# Fitting a nanobody to an SRPBCC family protein

The surface this nanobody covers is built from a helix, several strands and neighbouring loops, with methionines and other nonpolar side chains set among polar ones. It belongs to an SRPBCC family protein from Chloroflexota. Every structure and binding effect here is predicted, and none has been measured.

Target: MATLSGTTLINKPVDMVFSFITNAENHKAWQPMLKEAKVTPPGPIGVGSTYIYTTEVMGRRIETKMQVSRFEQNCLWAFKTIGVPQPVETVYAFQPEANATRLTITMEVPAGAYPAAAEAMIKQQMQKSLEDQGKQLKSILEK

Starting binder: DVQLVESGGGLVQPGGSLRLSCAASESFFKGYVMAWYRQGPGEQRELVAAINDKGETAYADSVKGRFTISRDNAKNMVYLLMSNLRPEDTAVYYCNRPPGFPWGQGTQVTVSS

Co-folded model of the target and the binder:
Amino acid sequence: MATLSGTTLINKPVDMVFSFITNAENHKAWQPMLKEAKVTPPGPIGVGSTYIYTTEVMGRRIETKMQVSRFEQNCLWAFKTIGVPQPVETVYAFQPEANATRLTITMEVPAGAYPAAAEAMIKQQMQKSLEDQGKQLKSILEK
Amino acid sequence: DVQLVESGGGLVQPGGSLRLSCAASESFFKGYVMAWYRQGPGEQRELVAAINDKGETAYADSVKGRFTISRDNAKNMVYLLMSNLRPEDTAVYYCNRPPGFPWGQGTQVTVSS
């Protein structure tokens, strides 16, 4: 098991950053491939809440479900994709720093998830993607 | 709308060859590692070949020496040339950008006599 993480300082209060990121209605704003994002059951987000993402690929609708695995208001939001053979956990950690938020996004990579020859290439791309996601969220939230 | 279209699959005899093609949206493809995955009946989807934006390649041991991944960055295309095919290569083949999402419909490759 390996972990990859990226950290970004967002110049906004932690409650604003956390509420924006965990609210499914905001996900289309920074994830343009999404056609729909919903959460079930209705009501407050907590462990067991399920985000349902809909994407269209050549007119075909594809649903992906991500279930919240850990939740601490304004501090931690973690989830796993369900319905796949090797679900991995993605963790968003929020640390207040004065009037800003230090956001750390961490992904688990199961041992043997990729051929050994490809691991370095894939991990490098995943690391860059984590860093780019943090920069994108910073840009959106600081507007 | 994401464009991610695999093609080129079919029925082939053991020892035969096929060339798979993948057309992807520029925003999904440009600058990224692209990969071919496969999923056999009752099996987990596995990455078999990967290629970065500079053309460097990596392969699973099970296909090394038989499969060749390539890309055309101007056309946002990824290819998989499969040679010396075996019955155990039977699967639906998918192209994607690791770690993978969303997935296309894939293209079926069946190797049988």
């Amino acid at each position: 098991m390996a972990t990859l993480s990226g950290t970004t300082l967002i110049n906004k209060p932690v409650d604003m950053v956390f509420s924006f990121i965990t609210n499914a209605e905001n996900h289309k704003a920074w994830q343009p491939m999404l056609k729909e994002a919903k959460v079930t059951p209705p009501g407050p987000i907590g462990v067991g809440s399920t985000y349902i993402y809909t994407t269209e690929v050549m007119g075909r609708r594809i649903e992906t479900k991500m279930q919240v695995s850990r939740f601490e208001q304004n501090c931690l939001w973690a989830f796993k994709t369900i319905g796949v053979p090797q679900p991995v956990e993605t963790v968003y950690a929020f640390q207040p720093e004065a009037n800003a938020t230090r956001l750390t996004i961490t992904m688990e990579v199961p041992a043997g998830a990729y051929p050994a020859a490809a691991e370095a290439m894939i991990k490098q791309q995943m690391q860059k993607s984590l860093e780019d996601q943090g920069k994108q969220l910073k840009s959106i939230l600081e507007k | 709308d994401v464009q991610l279209v695999e093609s080129g699959g079919g029925l082939v005899q053991p020892g035969g060859s096929l060339r798979l093609s993948c057309a992807a949206s520029e925003s999904f493809f440009k600058g990224y590692v692209m990969a071919w995955y496969r999923q056999g009946p009752g099996e987990q989807r596995e990455l078999v070949a990967a290629i970065n934006d500079k053309g460097e390649t990596a392969y699973a041991d099970s296909v090394k020496g038989r499969f060749t991944i390539s890309r055309d960055n101007a056309k946002n295309m990824v290819y998989l040339l499969m040679s010396n095919l075996r019955p155990e290569d039977t699967a639906v083949y998918y192209c994607n950008r690791p770690p993978g999402f969303p997935w296309g419909q894939g293209t079926q490759v069946t190797v049988s006599s």

Residues are numbered sequentially along each chain, without an antibody numbering scheme. Mutations are always in the binder, and each candidate is built on, and compared with, the best design so far.

## E56D

The binder's Glu56, in CDR2, only grazes target Met121. Suppose E56D were introduced: what would happen to binding?

Prediction: Probably little change. Asp56 keeps the charge and the faint contact, so length seems unimportant here. The mutation is not kept.

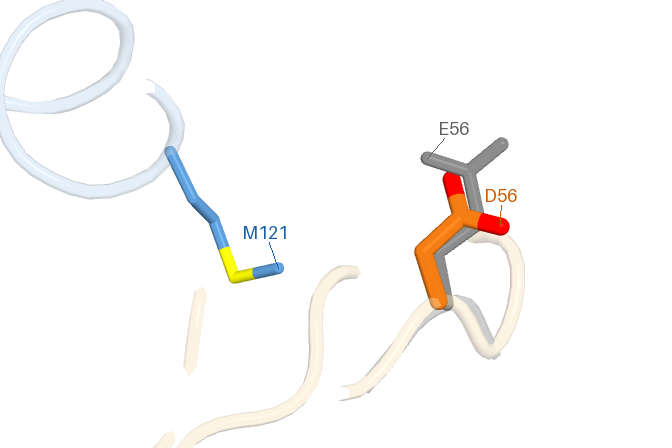
E56D beside target Met121, with the old side chain gray, the new one orange and target residues blue. Dashes in these pictures mark polar contacts in a single prediction; the discussion ignores those that don't recur across predictions.

## F101L

Phe101, in CDR3, rests against target Thr64. Does the F101L candidate gain or lose affinity?

Prediction: Neither. Leu101 only brushes target Met33 and Thr64, suggesting that the ring contributes little in this setting. Phenylalanine stays.

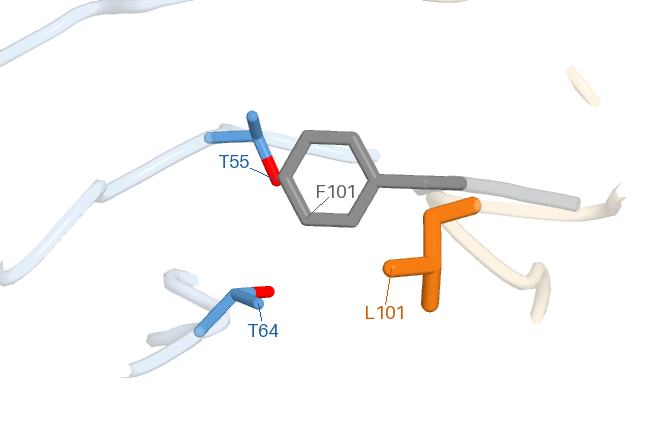
F101L with target Thr55 and Thr64.

## F101Y

What does F101Y, which adds a hydroxyl to that same ring beside target Thr64, do to affinity?

Prediction: It leaves it about the same. Tyr101 touches target Thr55 as well as Thr64, while binder Val2 loses target Val57. These changes may cancel, and the starting design remains the best so far.

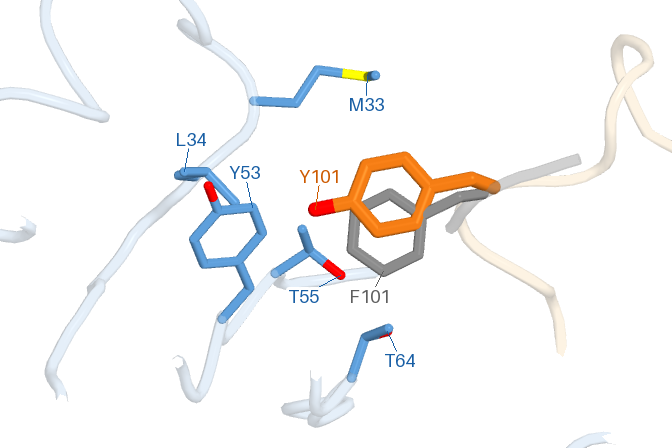
F101Y among target Met33, Leu34, Tyr53, Thr55 and Thr64.

## R97K

Arg97, in CDR3, lightly touches target Met33 and Gln125. Is R97K predicted to strengthen or weaken binding?

Prediction: Binding stays about level. Lys97 grazes only Gln125, and binder Asp1 gains a hydrogen bond to the backbone of target Met58. Another positive side chain seems adequate in this design, but it is not adopted.

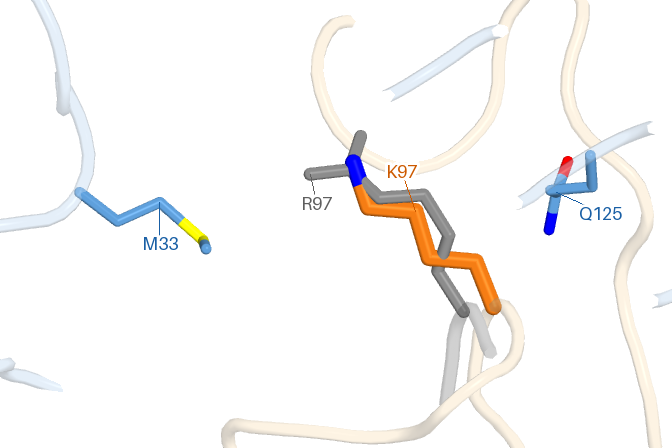
R97K near target Met33 and Gln125.

## A58S

Ala58, in CDR2, sits against Ala117 and Ala118 of the target helix. What would happen to binding with A58S?

Prediction: It would probably weaken. Ser58 keeps both neighbours, and binder Asp1 even gains a salt bridge to target Lys35. A hydroxyl is probably a poor match for this nonpolar patch, so alanine stays.

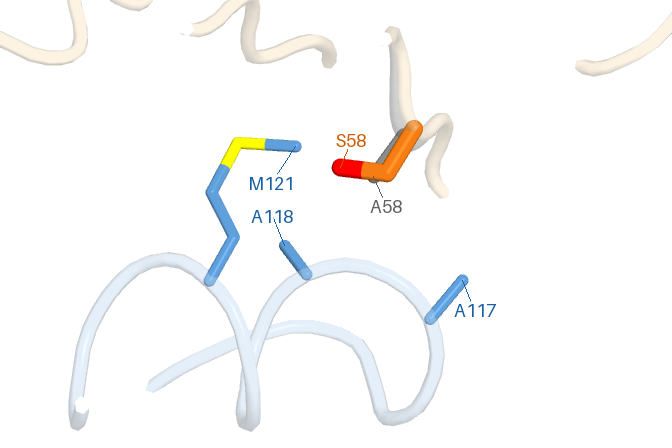
A58S with target Ala117, Ala118 and Met121.

## P99Y

Pro99, in CDR3, makes slight contact with target Tyr114 and Met126. Would P99Y gain or lose affinity?

Prediction: It loses affinity. Tyr99 lies against target Met107, Tyr114 and Met126 and hydrogen-bonds to Tyr114, and binder Asp1 pairs with target Lys35. However, binder Pro98 loses its backbone hydrogen bond to target Gln125. Pro99 may hold the loop in shape for that bond, and it is retained.

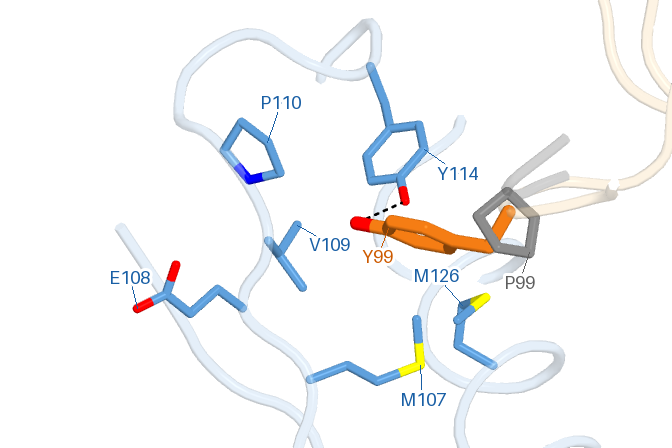
P99Y with target residues including Met107, Tyr114 and Met126.

## F101L+P102L

Phe101 contacts target Thr64, and Pro102 lies on target Met33, Thr55 and Val57. What does F101L+P102L do to affinity?

Prediction: It raises it, making this the best design so far. Leu101 reaches target Tyr53 and Met66, while Leu102 settles against Met33, Leu34, Tyr53, Thr55 and Thr64. Binder Leu4, Phe28 and Tyr32 gain contact with target Met33, Pro32 and Lys128, respectively. Binder Asp1 moves away from the like charge of target Glu56, although binder Val2 loses its backbone hydrogen bond to that residue.

Since F101L alone changed little, the gain seems to need Leu102. Replacing the rigid proline may let both leucines fit the largely nonpolar face of the strands. Both are carried forward.

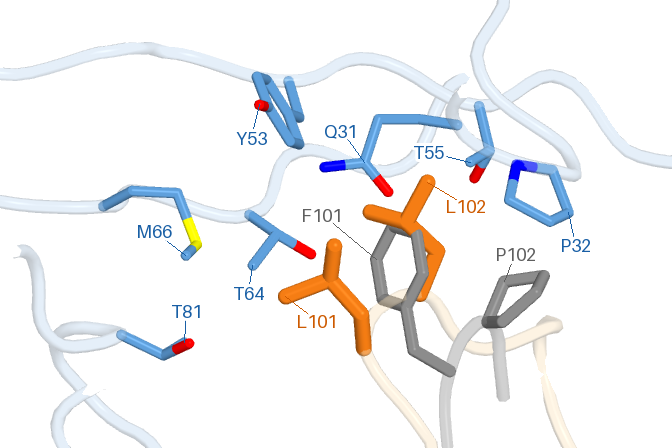
F101L+P102L with target residues including Tyr53, Thr55, Thr64 and Met66.

## R97G

Arg97 now skims target Pro32 and Gln125. Is R97G expected to strengthen or weaken binding?

Prediction: It weakens it greatly, and no reliable bound arrangement emerges. Such light contacts do not explain this, though glycine may leave CDR3 too flexible. Arginine stays.

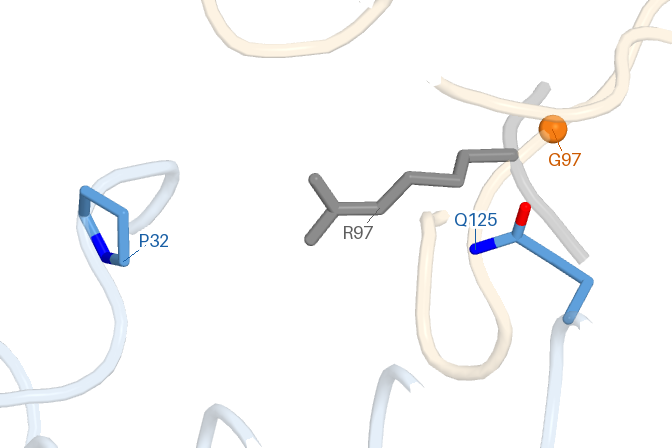
R97G near target Pro32 and Gln125.

## R97K with Leu101 and Leu102

Suppose the same Arg97, at the edge of target Pro32 and Gln125, became lysine in the two-leucine design. How would binding respond?

Prediction: It would likely weaken sharply. Lys97 still grazes Gln125, but binder Leu4 and Phe28 lose target Met33 and Pro32. Arginine may support these newer contacts, which would explain why the swap was harmless earlier. The mutation is dropped.

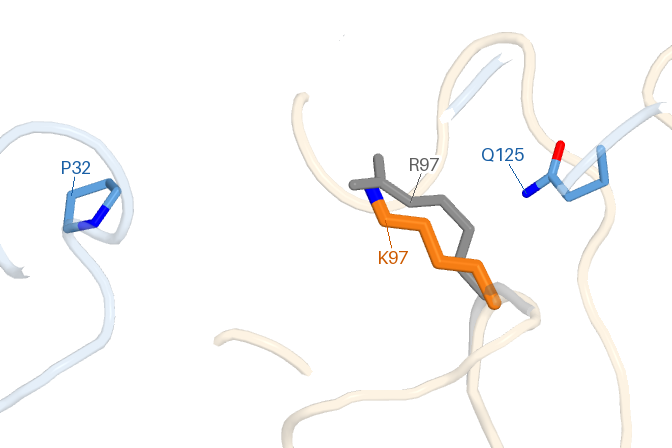
R97K with target Pro32 and Gln125.

## V33S+A58M

Binder Val33, in CDR1, contacts target Met121 and Gln125, with a backbone hydrogen bond to the latter. Ala58 touches target Ala118. Does V33S+A58M gain or lose affinity?

Prediction: It loses a great deal and is set aside. Ser33 keeps its Gln125 contacts but gives up Met121. Met58 spreads over target Ala117, Ala118 and Met121, and binder Ala60 loses target Pro115. Lost nonpolar contact or crowding could be responsible, as the mutations are not tested separately.

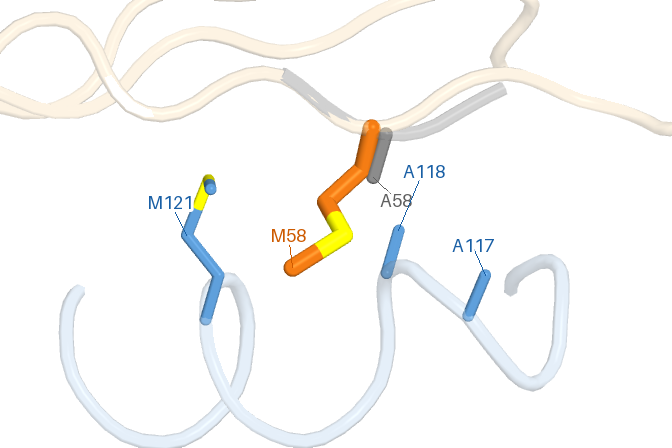
A58M with target Ala117, Ala118 and Met121.

## P98H+L101T

Pro98 lies against target Ile122 and Gln125, its backbone hydrogen-bonding to Gln125, while Leu101 meets target Tyr53 and Met66. What does P98H+L101T do to affinity?

Prediction: It reduces it severely, with no dependable placement of the binder. Both mutations put polar groups where nonpolar side chains fitted, and either could be the cause. Neither is kept.

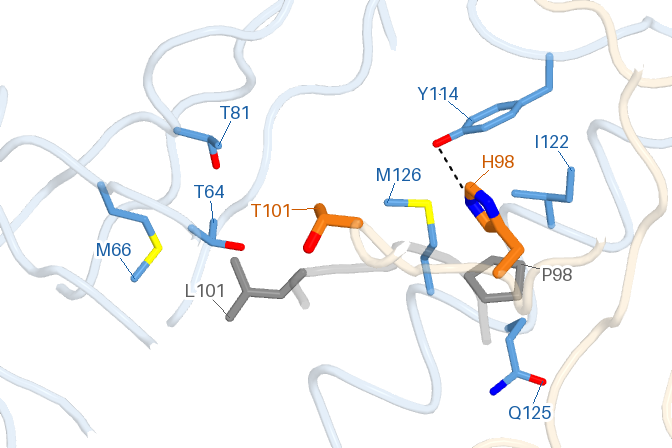
P98H+L101T with target residues including Met66, Ile122 and Gln125.

## N52F

Asn52, in CDR2, rests on target Met121. Is N52F predicted to strengthen or weaken binding?

Prediction: It weakens it markedly, and the complex cannot be modelled with confidence. Phenylalanine often pairs well with methionine, but there may be no room for a ring here. Asparagine stays.

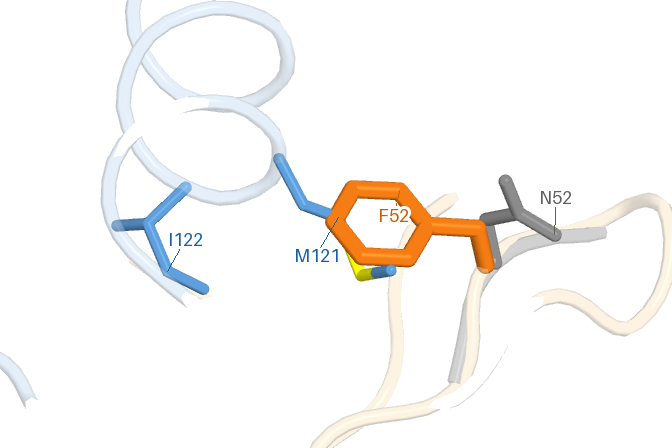
N52F, laid onto the earlier design's pose, beside target Met121 and Ile122.

## L101F

Leu101 sits against target Tyr53 and Met66. What would happen if L101F restored the original ring while Leu102 remained?

Prediction: Binding would probably weaken. Phe101 keeps both partners and adds target Gln31, but binder Pro98 no longer lies snugly against target Gln125. With Leu102 alongside, the smaller leucine apparently fits better, so it stays.

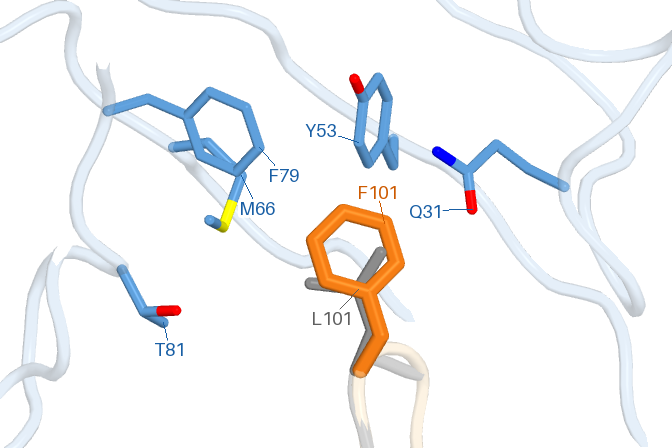
L101F with target residues including Gln31, Tyr53 and Met66.

## L101R+L102P

Leu101 touches target Tyr53 and Met66, and Leu102 touches Met33, Leu34, Tyr53, Thr55 and Thr64. Would L101R+L102P gain or lose affinity?

Prediction: It loses affinity. Arg101 contacts target Thr64 and hydrogen-bonds to Thr81, while Pro102 returns to Met33, Thr55 and Val57. Binder Val2 forms backbone hydrogen bonds with target Glu56 and Met58, but binder Asp1 again nears Glu56, and the contacts gained by binder Leu4, Phe28 and Tyr32 disappear. The hydrogen bonds apparently cannot replace the nonpolar fit, and both leucines remain.

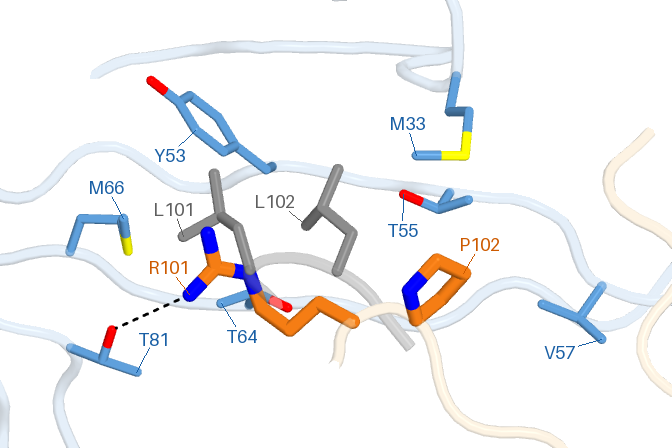
L101R+L102P with target residues including Met33, Tyr53, Thr55, Thr64 and Thr81.

## Y32D+A58Q

Tyr32, in CDR1, lies along target Gln125 and Lys128 and hydrogen-bonds to Asp132. Ala58 touches target Ala118. What does Y32D+A58Q do to affinity?

Prediction: It reduces it greatly. Asp32 only brushes Gln125, while Gln58 contacts target Ala117, Ala118 and Met121. The binder shifts: its Gln3 meets target Thr55 and Val57, and its Val2, Leu4 and Phe28 lose contacts with the target's Pro32–Met33 loop. Losing the ring, placing a negative charge near Asp132 or crowding position 58 could each contribute. The pair is discarded.

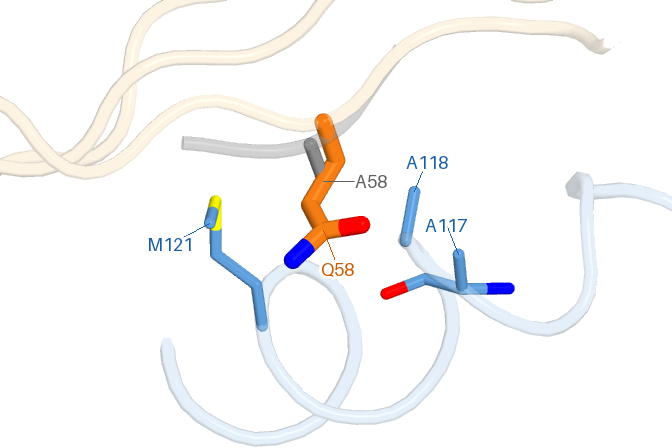
A58Q with target Ala117, Ala118 and Met121.

## Y32W

Is Y32W, at that same tyrosine beside target Gln125, Lys128 and Asp132, predicted to strengthen or weaken binding?

Prediction: It strengthens it, and Trp32 joins the best design so far. The larger ring covers target Gln125, Lys128, Ser129 and Asp132, and the backbone of binder Gly31 gains a hydrogen bond to Lys128. Broader coverage of the helix seems to outweigh losing the Asp132 hydrogen bond and some contact between binder Pro98 and target Gln125.

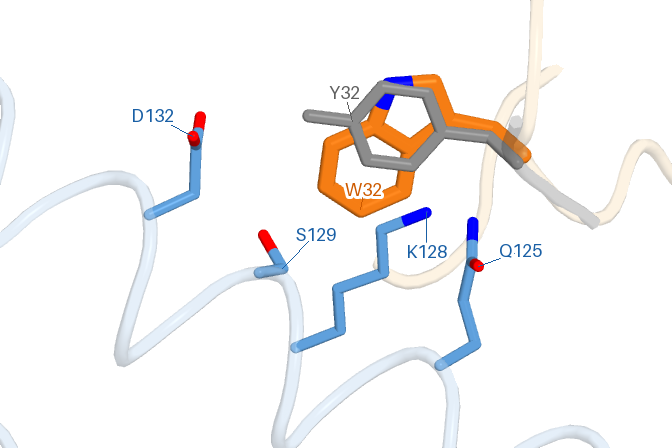
Y32W with target Gln125, Lys128, Ser129 and Asp132.

## Y59F+R97E

Tyr59, in CDR2, lightly touches target Pro115 and Ala117, as Arg97 does target Pro32 and Gln125. Suppose Y59F+R97E were introduced: what would happen to binding?

Prediction: It would likely weaken substantially, so neither mutation is kept. Phe59 retains its faint contacts and Glu97 grazes Gln125, but binder Val2, Leu4 and Phe28 lose contacts with the target's Pro32–Met33 loop. The resemblance to R97K in the two-leucine design points toward position 97, although Y59F cannot be excluded.

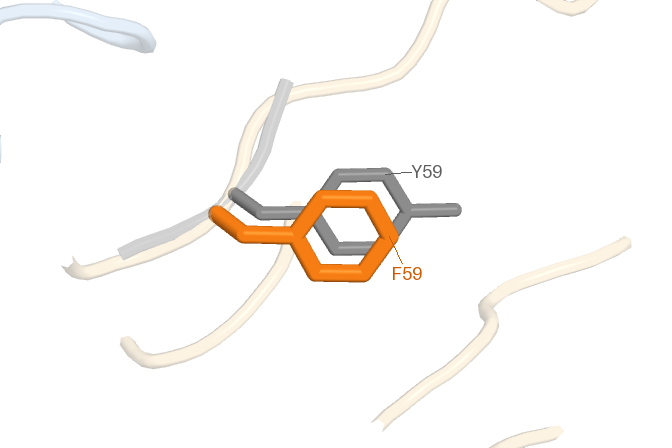
Y59F, with no target residue close enough to be drawn.

## What this target wants from a binder

The best design overall carries Y32W+F101L+P102L. It is predicted to bind far better than the starting nanobody, with a confidently modelled interface.

Final binder: DVQLVESGGGLVQPGGSLRLSCAASESFFKGWVMAWYRQGPGEQRELVAAINDKGETAYADSVKGRFTISRDNAKNMVYLLMSNLRPEDTAVYYCNRPPGLLWGQGTQVTVSS

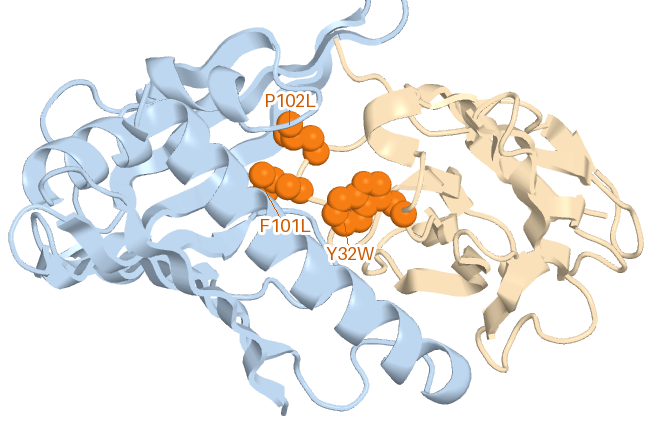
The final complex, with the target pale blue, the binder pale orange and side chains that differ from the start as orange spheres.

On the target's strands and adjoining loop, the predictions favor leucines at binder positions 101 and 102 together, covering Met33, Leu34, Tyr53 and Met66. Along the helix, they favor a broad tryptophan ring at position 32, spanning target Gln125 to Asp132.

They also favor keeping binder Val33 and Pro98, whose backbones hydrogen-bond to target Gln125, along with Pro99, a compact Asn52 and a small, nonpolar Ala58. Arg97 appears important once the leucines are present, despite hardly touching the target.

The changes to avoid, by these predictions, are a bulky ring at 52 or 99, a polar and probably a long side chain at 58, and any of the tested replacements for Arg97 in the two-leucine design. Extra contacts alone are a poor guide, since several candidates gain them while their predicted binding falls.